Shaping a nanobody for a nucleotidyltransferase domain

How does a small binder cover a surface that mixes oily side chains, exposed backbone and charged groups? It must bury the nonpolar parts while offering partners to any polar atoms it takes away from water. That is the problem posed by this site on a nucleotidyltransferase domain-containing protein from Magnetococcales.

Target sequence: MVAPDIVRTIKNYLNRLEERGMPVAFGVLYGSFSRGDEHADSDVDLVVVSPRFDNPDSWSDTELLWETTVFTDSRIEPVGVGLKQWHEEDGIPLIEIARREGRIIQPY

Starting nanobody (VHH): EVQLQASGGGLVQAGGSLRLSCAASRSISSAVILGWYRQAPGKQRELVASIYNGRIINYPDSVKGRFAISRDNAENTVYLQMNSLKPEDTAVYYCNTLFDPQEEFWGQGTQVTVSS

In silico complex, binder last:
Amino acid sequence: MVAPDIVRTIKNYLNRLEERGMPVAFGVLYGSFSRGDEHADSDVDLVVVSPRFDNPDSWSDTELLWETTVFTDSRIEPVGVGLKQWHEEDGIPLIEIARREGRIIQPY
Amino acid sequence: EVQLQASGGGLVQAGGSLRLSCAASRSISSAVILGWYRQAPGKQRELVASIYNGRIINYPDSVKGRFAISRDNAENTVYLQMNSLKPEDTAVYYCNTLFDPQEEFWGQGTQVTVSS
Repeated sequence: MVAPDIVRTIKNYLNRLEERGMPVAFGVLYGSFSRGDEHADSDVDLVVVSPRFDNPDSWSDTELLWETTVFTDSRIEPVGVGLKQWHEEDGIPLIEIARREGRIIQPY
Repeated sequence: EVQLQASGGGLVQAGGSLRLSCAASRSISSAVILGWYRQAPGKQRELVASIYNGRIINYPDSVKGRFAISRDNAENTVYLQMNSLKPEDTAVYYCNTLFDPQEEFWGQGTQVTVSS
């Protein structure tokens, strides 16, 4: 079970992305926080699944992901993933980890 | 375990319409993804419609404008309205629900055959 304060932090981050124009299908928490072996300095590893990443003009979209961490929680390390990429699974290791051990967090 | 029962398939002439239904044995209001896939003989299964978190709807170009996914949370049912059907839409259609990466469920499928 993921700690409630981390879930709330991630939901806040995802909501701020939507307020800034990025529709969010869902987030996937992976890494130490999803396994329950985090420590005080652990990053919050997060996949952000969004239709914005189906079209590969990724500079401004990636910038938005990182800028939003500044306003919410700087421990968050976001990675954008498109809807198509999530469904088609082409051997990308990060998506495999997220599918195997991740925990889905919805924006609301 | 969630059971998904797909129905509504059949034989239809090109240009016609069908409405597929997928009844779920558990509430779908909390589903992260609700989707319809299809698989034609000799082809890979492909997504044809999806709803994410009840808010974001996606269609591939091959069906955009012709197919519409919807849901009825009170009936625990997902629908696929298929209009302007073409012979290349002939396939077995499957519904799918995902609640978490480890909680993904598939229906049995319903045959749709579109004659010219």

The structures are computed, and every effect on binding comes from a calculation, with no experiment behind it. Residues are numbered sequentially along each chain, not by an antibody scheme. Each variant makes one edit to the baseline, the best binder so far.

What does Asp100Glu do in CDR3, where the binder's aspartate hydrogen-bonds to the backbone of target Ile104? It is predicted to improve binding and becomes the baseline. The glutamate forms a salt bridge with target Lys11, packs against Ile105 and Gln106, and hydrogen-bonds to the Gln106 backbone. Its extra methylene probably brings more partners within reach.

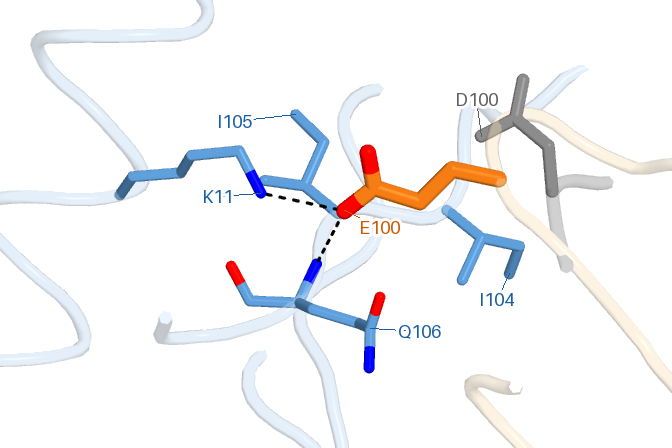
Asp100Glu near target Lys11 and Ile104 to Gln106, with the old binder overlaid on the new pose, the old side chain gray, the new one orange and target residues blue. Throughout, dashed lines are the polar contacts of just the one model drawn; the discussion ignores those that don't recur across predictions.

How does Tyr52Ser fare in CDR2? The tyrosine lies against target Ala25, Phe26 and Leu83 and hydrogen-bonds to His87. The variant scores far below the baseline, and the model cannot place it with confidence. Serine keeps a hydroxyl but presumably cannot fill the ring's space or reach the histidine.

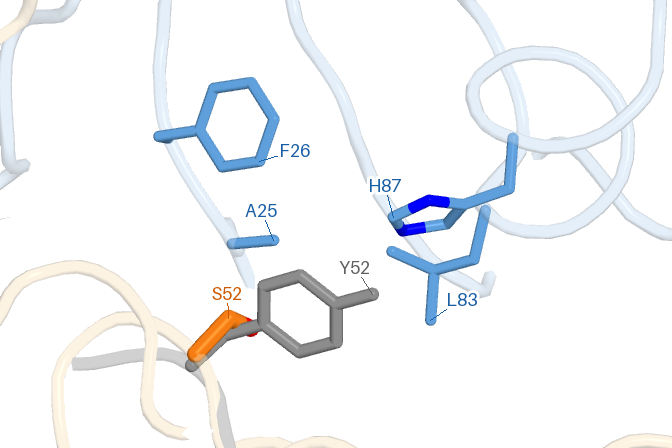
Tyr52Ser overlaid on the earlier pose, beside target Ala25, Phe26, Leu83 and His87.

What about Ile56Pro, at a CDR2 residue nestled against target Pro23, Val24, Ala25 and Pro51? The prediction puts it far behind, with no reliable pose. Proline is also nonpolar, but it may fit this patch poorly or distort the binder's backbone.

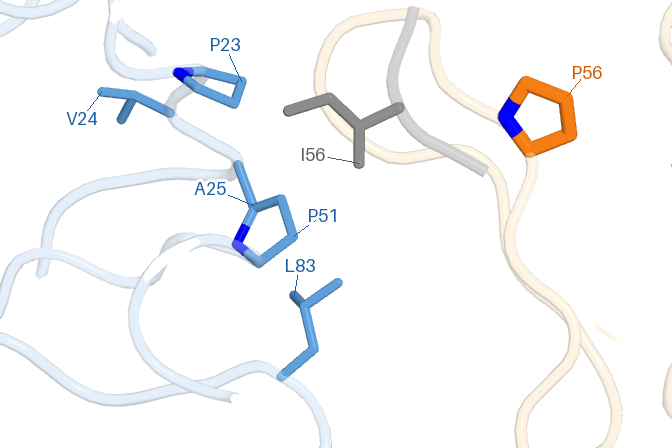
Ile56Pro overlaid on the earlier pose, near target Pro23 to Ala25 and Pro51.

What follows from Glu100Asn, which replaces the glutamate that pairs with target Lys11 and contacts Ile105 and Gln106? It is expected to reduce affinity sharply. Asparagine only grazes target Ile104, and the binder's Pro101 loses a backbone hydrogen bond to that residue. A shorter, neutral side chain seems to hold the loop less securely.

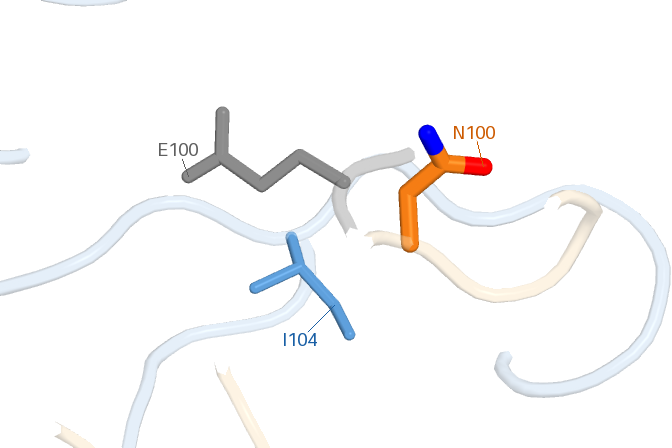
Glu100Asn beside target Ile104, with the old binder overlaid on the new pose.

How does Leu98Met affect CDR3, where the leucine rests on target Ile104? This variant comes out ahead in the prediction and is carried forward. Methionine keeps that contact and adds target Phe26 and Trp86, probably because its longer, flexible chain can reach the aromatic rings. Meanwhile the binder's Glu100 gives up target Lys11 and moves its hydrogen bond to the Ile104 backbone.

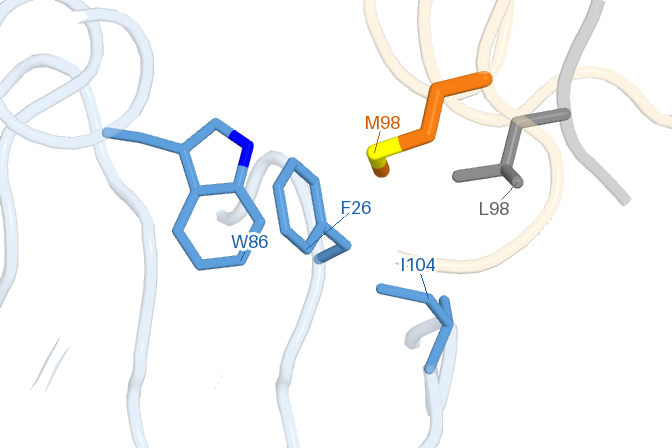
Leu98Met with target Phe26, Trp86 and Ile104.

What happens with Ile56Tyr, on the patch formed by target Pro23, Val24, Ala25 and Pro51? By the model, the variant is much less likely to bind. Tyrosine makes no lasting contact with the target, suggesting that its large ring cannot settle where isoleucine sits.

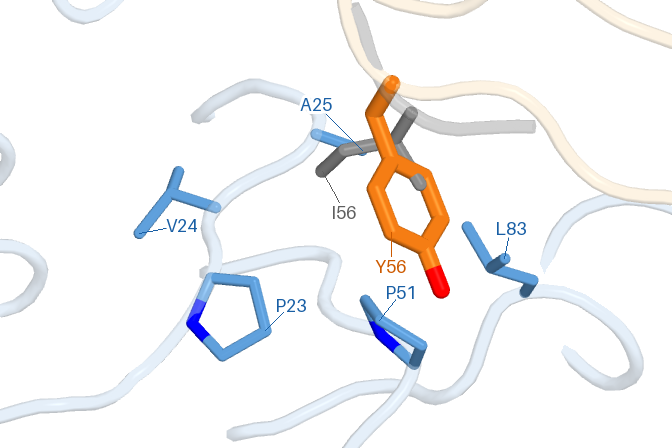
Ile56Tyr near target Pro23 to Ala25, Pro51 and Leu83.

What is the effect of Tyr52Phe? The tyrosine now packs against target Ala25, Phe26, Leu83 and His87, still hydrogen-bonding to the histidine. Removing its hydroxyl is predicted to impair binding severely. Phenylalanine keeps the packing but loses the bond, and the binder's Met98 slips off target Phe26 and Ile104. The hydroxyl appears important, since a new bond from binder Ser50 to target His87 does not compensate.

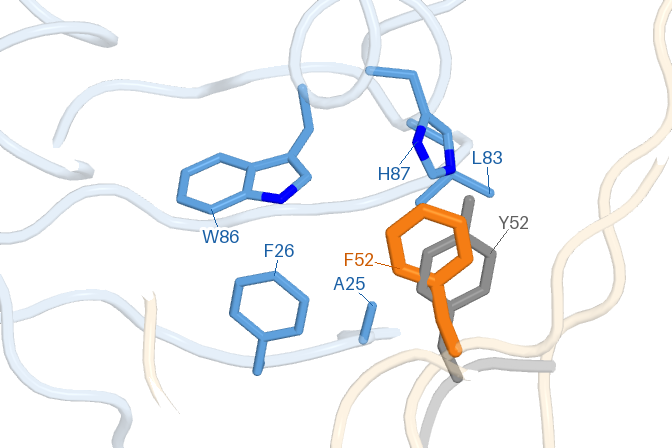
Tyr52Phe among target Ala25, Phe26, Leu83, Trp86 and His87.

And Tyr52Arg, which swaps that same ring and its bond to target His87 for a long, charged chain? It scores far below the baseline and yields no trustworthy pose. Arginine can donate hydrogen bonds, but its charge is probably ill suited to these largely nonpolar neighbors.

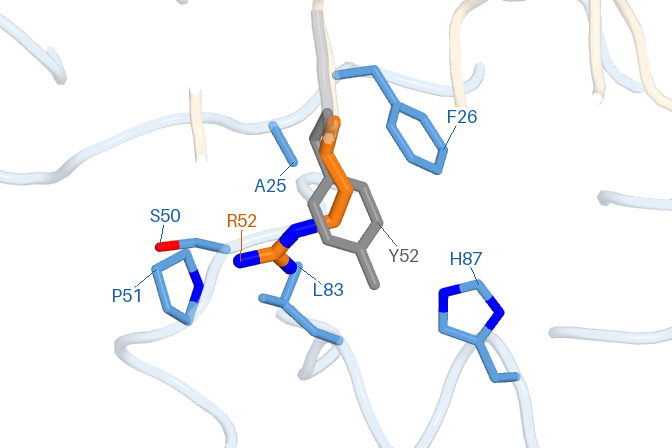
Tyr52Arg overlaid on the earlier pose, near target Ala25, Phe26, Leu83 and His87.

How does Tyr52Trp do, with a larger ring replacing the one between target Phe26, Leu83 and His87? A steep drop in affinity is expected. Tryptophan keeps target Ala25, Phe26 and Leu83 and adds Val49 and Trp86, but loses His87 altogether. The position seems to need both tyrosine's shape and its hydroxyl.

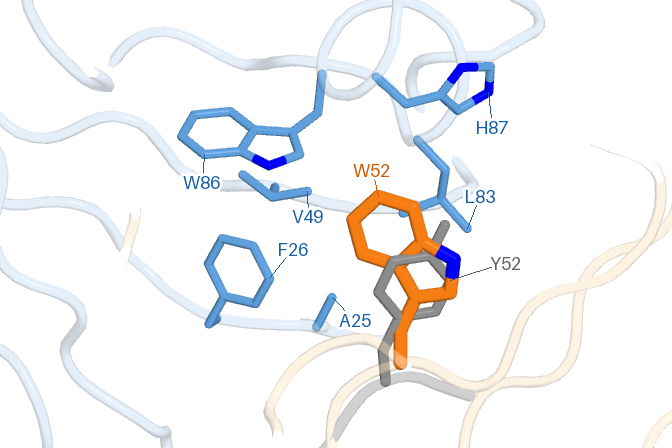
Tyr52Trp with target Ala25, Phe26, Val49, Leu83, Trp86 and His87.

What does Val32Ile bring to CDR1, where valine touches target Phe26, Ile104 and Gln106? It comes out behind in the prediction. Isoleucine touches the same residues, so its contacts do not explain the decline, though the added carbon may crowd a filled space.

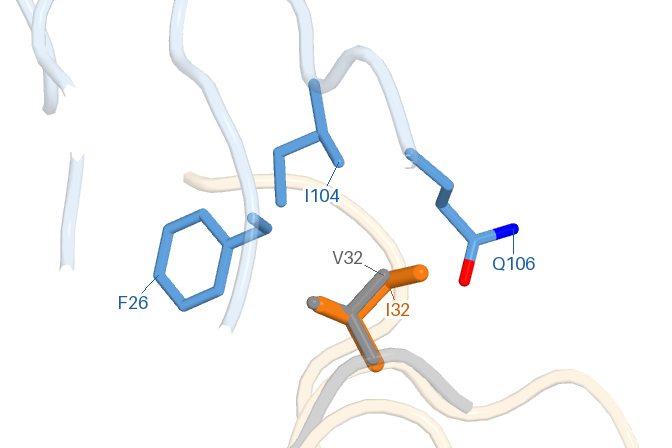
Val32Ile against target Phe26, Ile104 and Gln106.

What about Ile33Leu next door, where isoleucine packs against target Phe26 and His87? The model makes this variant less likely to bind. Leucine retains His87 but loses Phe26. The two side chains are isomers, so the position of the branch probably matters.

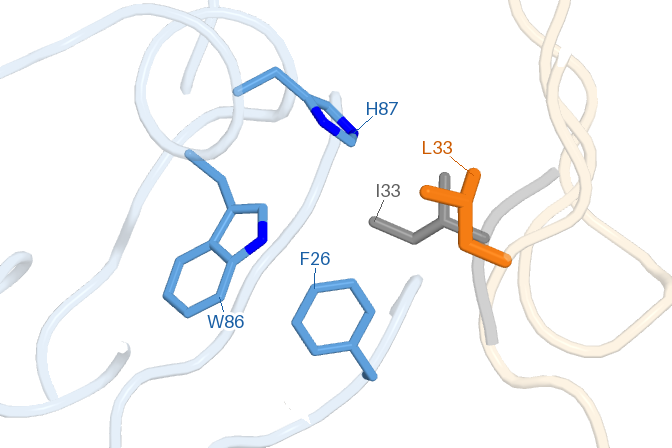
Ile33Leu near target Phe26, Trp86 and His87.

How does Arg55Leu play out in CDR2? The arginine forms a salt bridge with target Glu18 and lies against Tyr108. The edit is predicted to impair binding greatly, and no dependable pose emerges. Leucine cannot pair with the glutamate, so a likely anchor is gone.

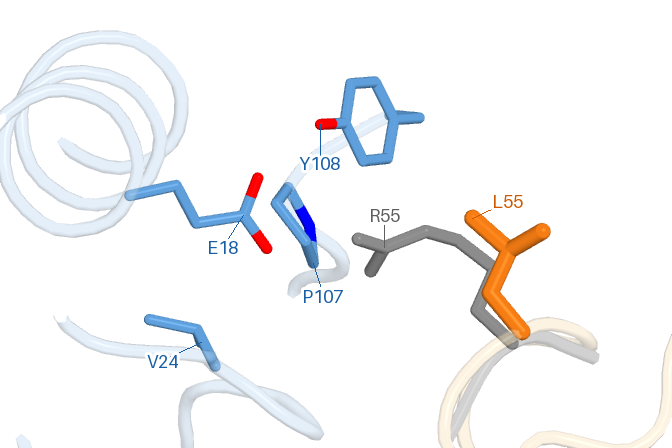
Arg55Leu near target Glu18, Val24, Pro107 and Tyr108.

What comes of Phe99Leu, at a CDR3 residue that only brushes target Ile104? It scores below the baseline. Leucine is just as peripheral, although the binder's Gln102 loses a hydrogen bond to target Arg103. Direct contacts offer no explanation, but the ring may help support the loop.

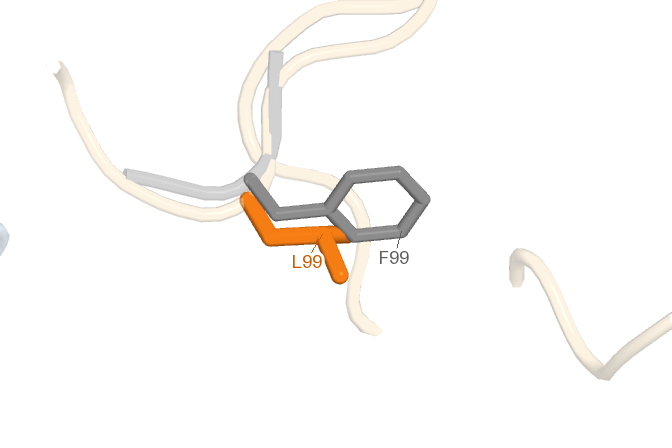
Phe99Leu, with no target residue near enough to be drawn.

What does Arg55Trp do in place of the arginine that meets target Glu18 and Tyr108? It is expected to reduce affinity. Tryptophan loses both partners and leans on target Pro23 instead. That packing may be why it suffers less than leucine, but it apparently cannot replace the salt bridge.

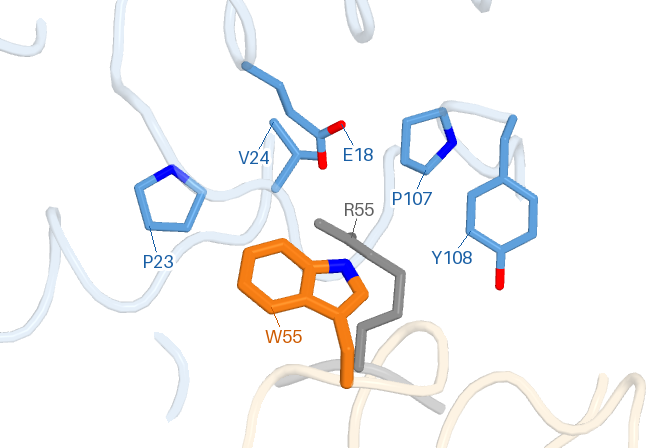
Arg55Trp near target Glu18, Pro23 and Tyr108.

How does Asn58Asp fare, where the CDR2 asparagine rests against target Leu83? It scores above the baseline and takes its place. Aspartate has nearly the same shape and makes the same contact, so packing does not explain the gain. The added negative charge may act over a longer range or within the binder.

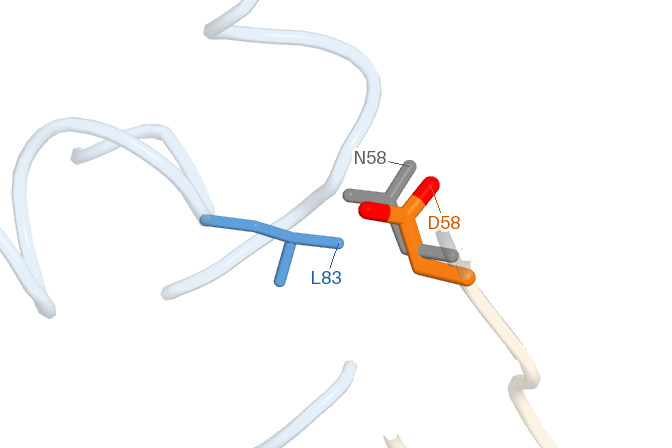
Asn58Asp beside target Leu83.

What is the effect of Ser30Gly, at a CDR1 serine that scarcely meets target Gln106? Predicted binding is essentially unchanged, and the baseline keeps serine. Glycine makes equally little contact, suggesting that this side chain contributes little.

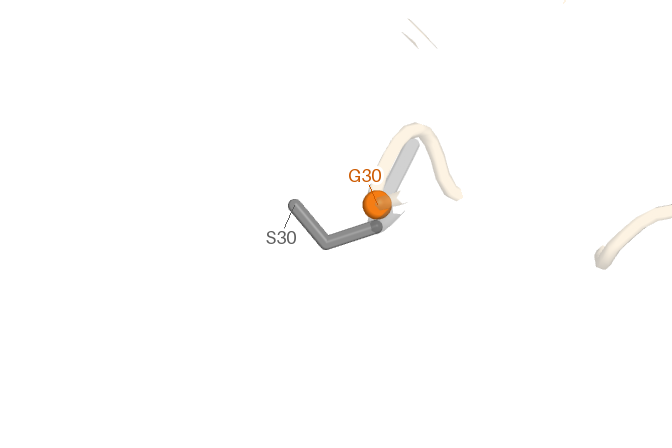
Ser30Gly, with no target residue close enough to appear.

What does Glu100Asn do in the present baseline? The glutamate now packs against target Arg103 and Ile104, forming a salt bridge with the former and a hydrogen bond to the latter's backbone. The variant again falls behind in the prediction, though less steeply. Asparagine merely skims target Ile104, which supports the inference that reach and negative charge both help here.

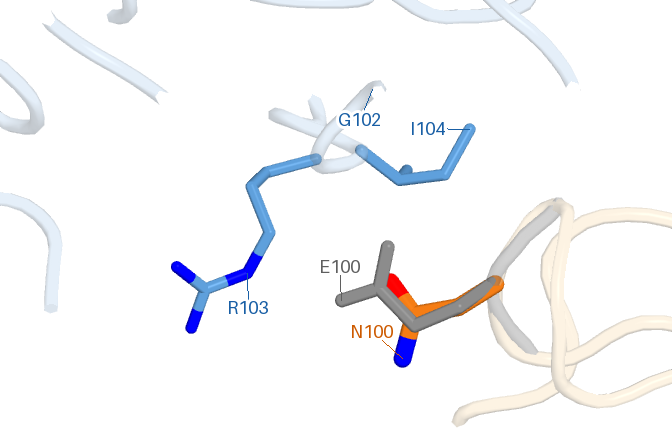
Glu100Asn near target Gly102, Arg103 and Ile104.

What about Asn53Trp, where the CDR2 asparagine hydrogen-bonds to the backbone of target Ala25 and touches Gln106? It is predicted to impair binding. Tryptophan hydrogen-bonds to target Gln106 and packs against it and Tyr108, but the Ala25 bond disappears. The new contacts seem not to repay that loss.

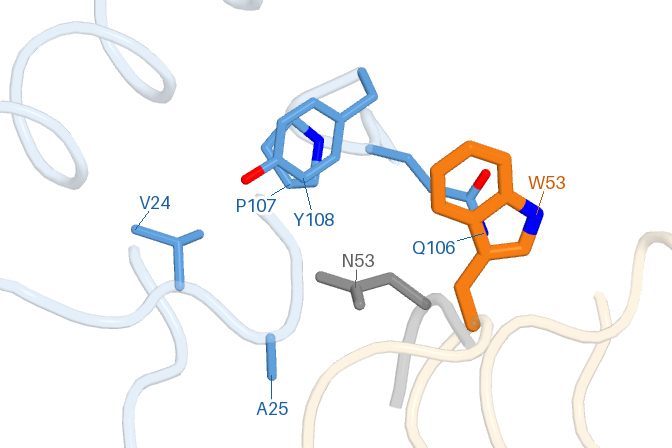
Asn53Trp near target Ala25, Gln106 and Tyr108.

How does Ile56Met compare, replacing the isoleucine on target Pro23, Val24, Ala25 and Pro51? By the model, it is less likely to bind. Methionine touches the same residues, so the cause is uncertain. Taken with proline and tyrosine, it suggests that a compact, branched side chain fits best.

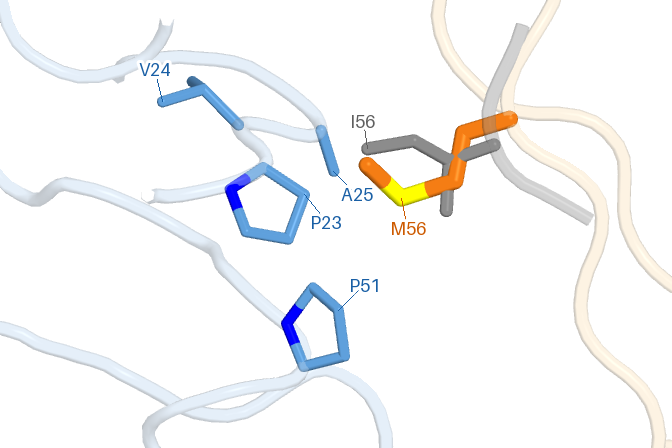
Ile56Met against target Pro23, Val24, Ala25 and Pro51.

The best design overall carries Asn58Asp, Leu98Met and Asp100Glu. It scores far above the starting nanobody, and its interface is predicted with confidence.

Final sequence: EVQLQASGGGLVQAGGSLRLSCAASRSISSAVILGWYRQAPGKQRELVASIYNGRIIDYPDSVKGRFAISRDNAENTVYLQMNSLKPEDTAVYYCNTMFEPQEEFWGQGTQVTVSS

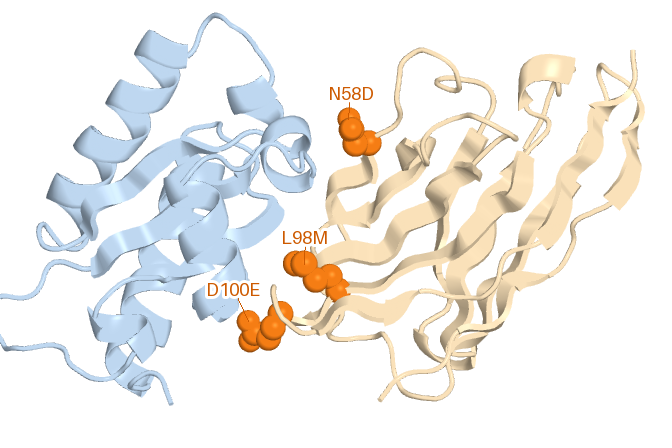
The final complex, with the target pale blue, the binder pale orange and side chains that differ from the start as orange spheres.

So what does this target want from a binder? In CDR2, the predictions favor Tyr52, with its ring on target Ala25, Phe26 and Leu83 and its hydroxyl at His87. They also favor Asn53 bonding to the target's Ala25 backbone, Arg55 pairing with target Glu18, and branched Ile56 on the patch around target Pro23 and Pro51. Aspartate is preferred to asparagine at binder position 58, for unclear reasons.

In CDR1, the model prefers Val32 and Ile33 against target Phe26. In CDR3 it favors flexible Met98 reaching target Trp86 and Ile104, Phe99 despite its slight contact, and a long acidic side chain, Glu100, beside target Arg103 and the Ile104 backbone.

The predictions argue against removing the charges at binder positions 55 and 100, giving up the hydroxyl at 52, or adding bulk at 32, 52, 53 and 56. Even near-identical side chains can lower predicted affinity here, and touching more of the target appears to help little when a well-placed polar bond is the price.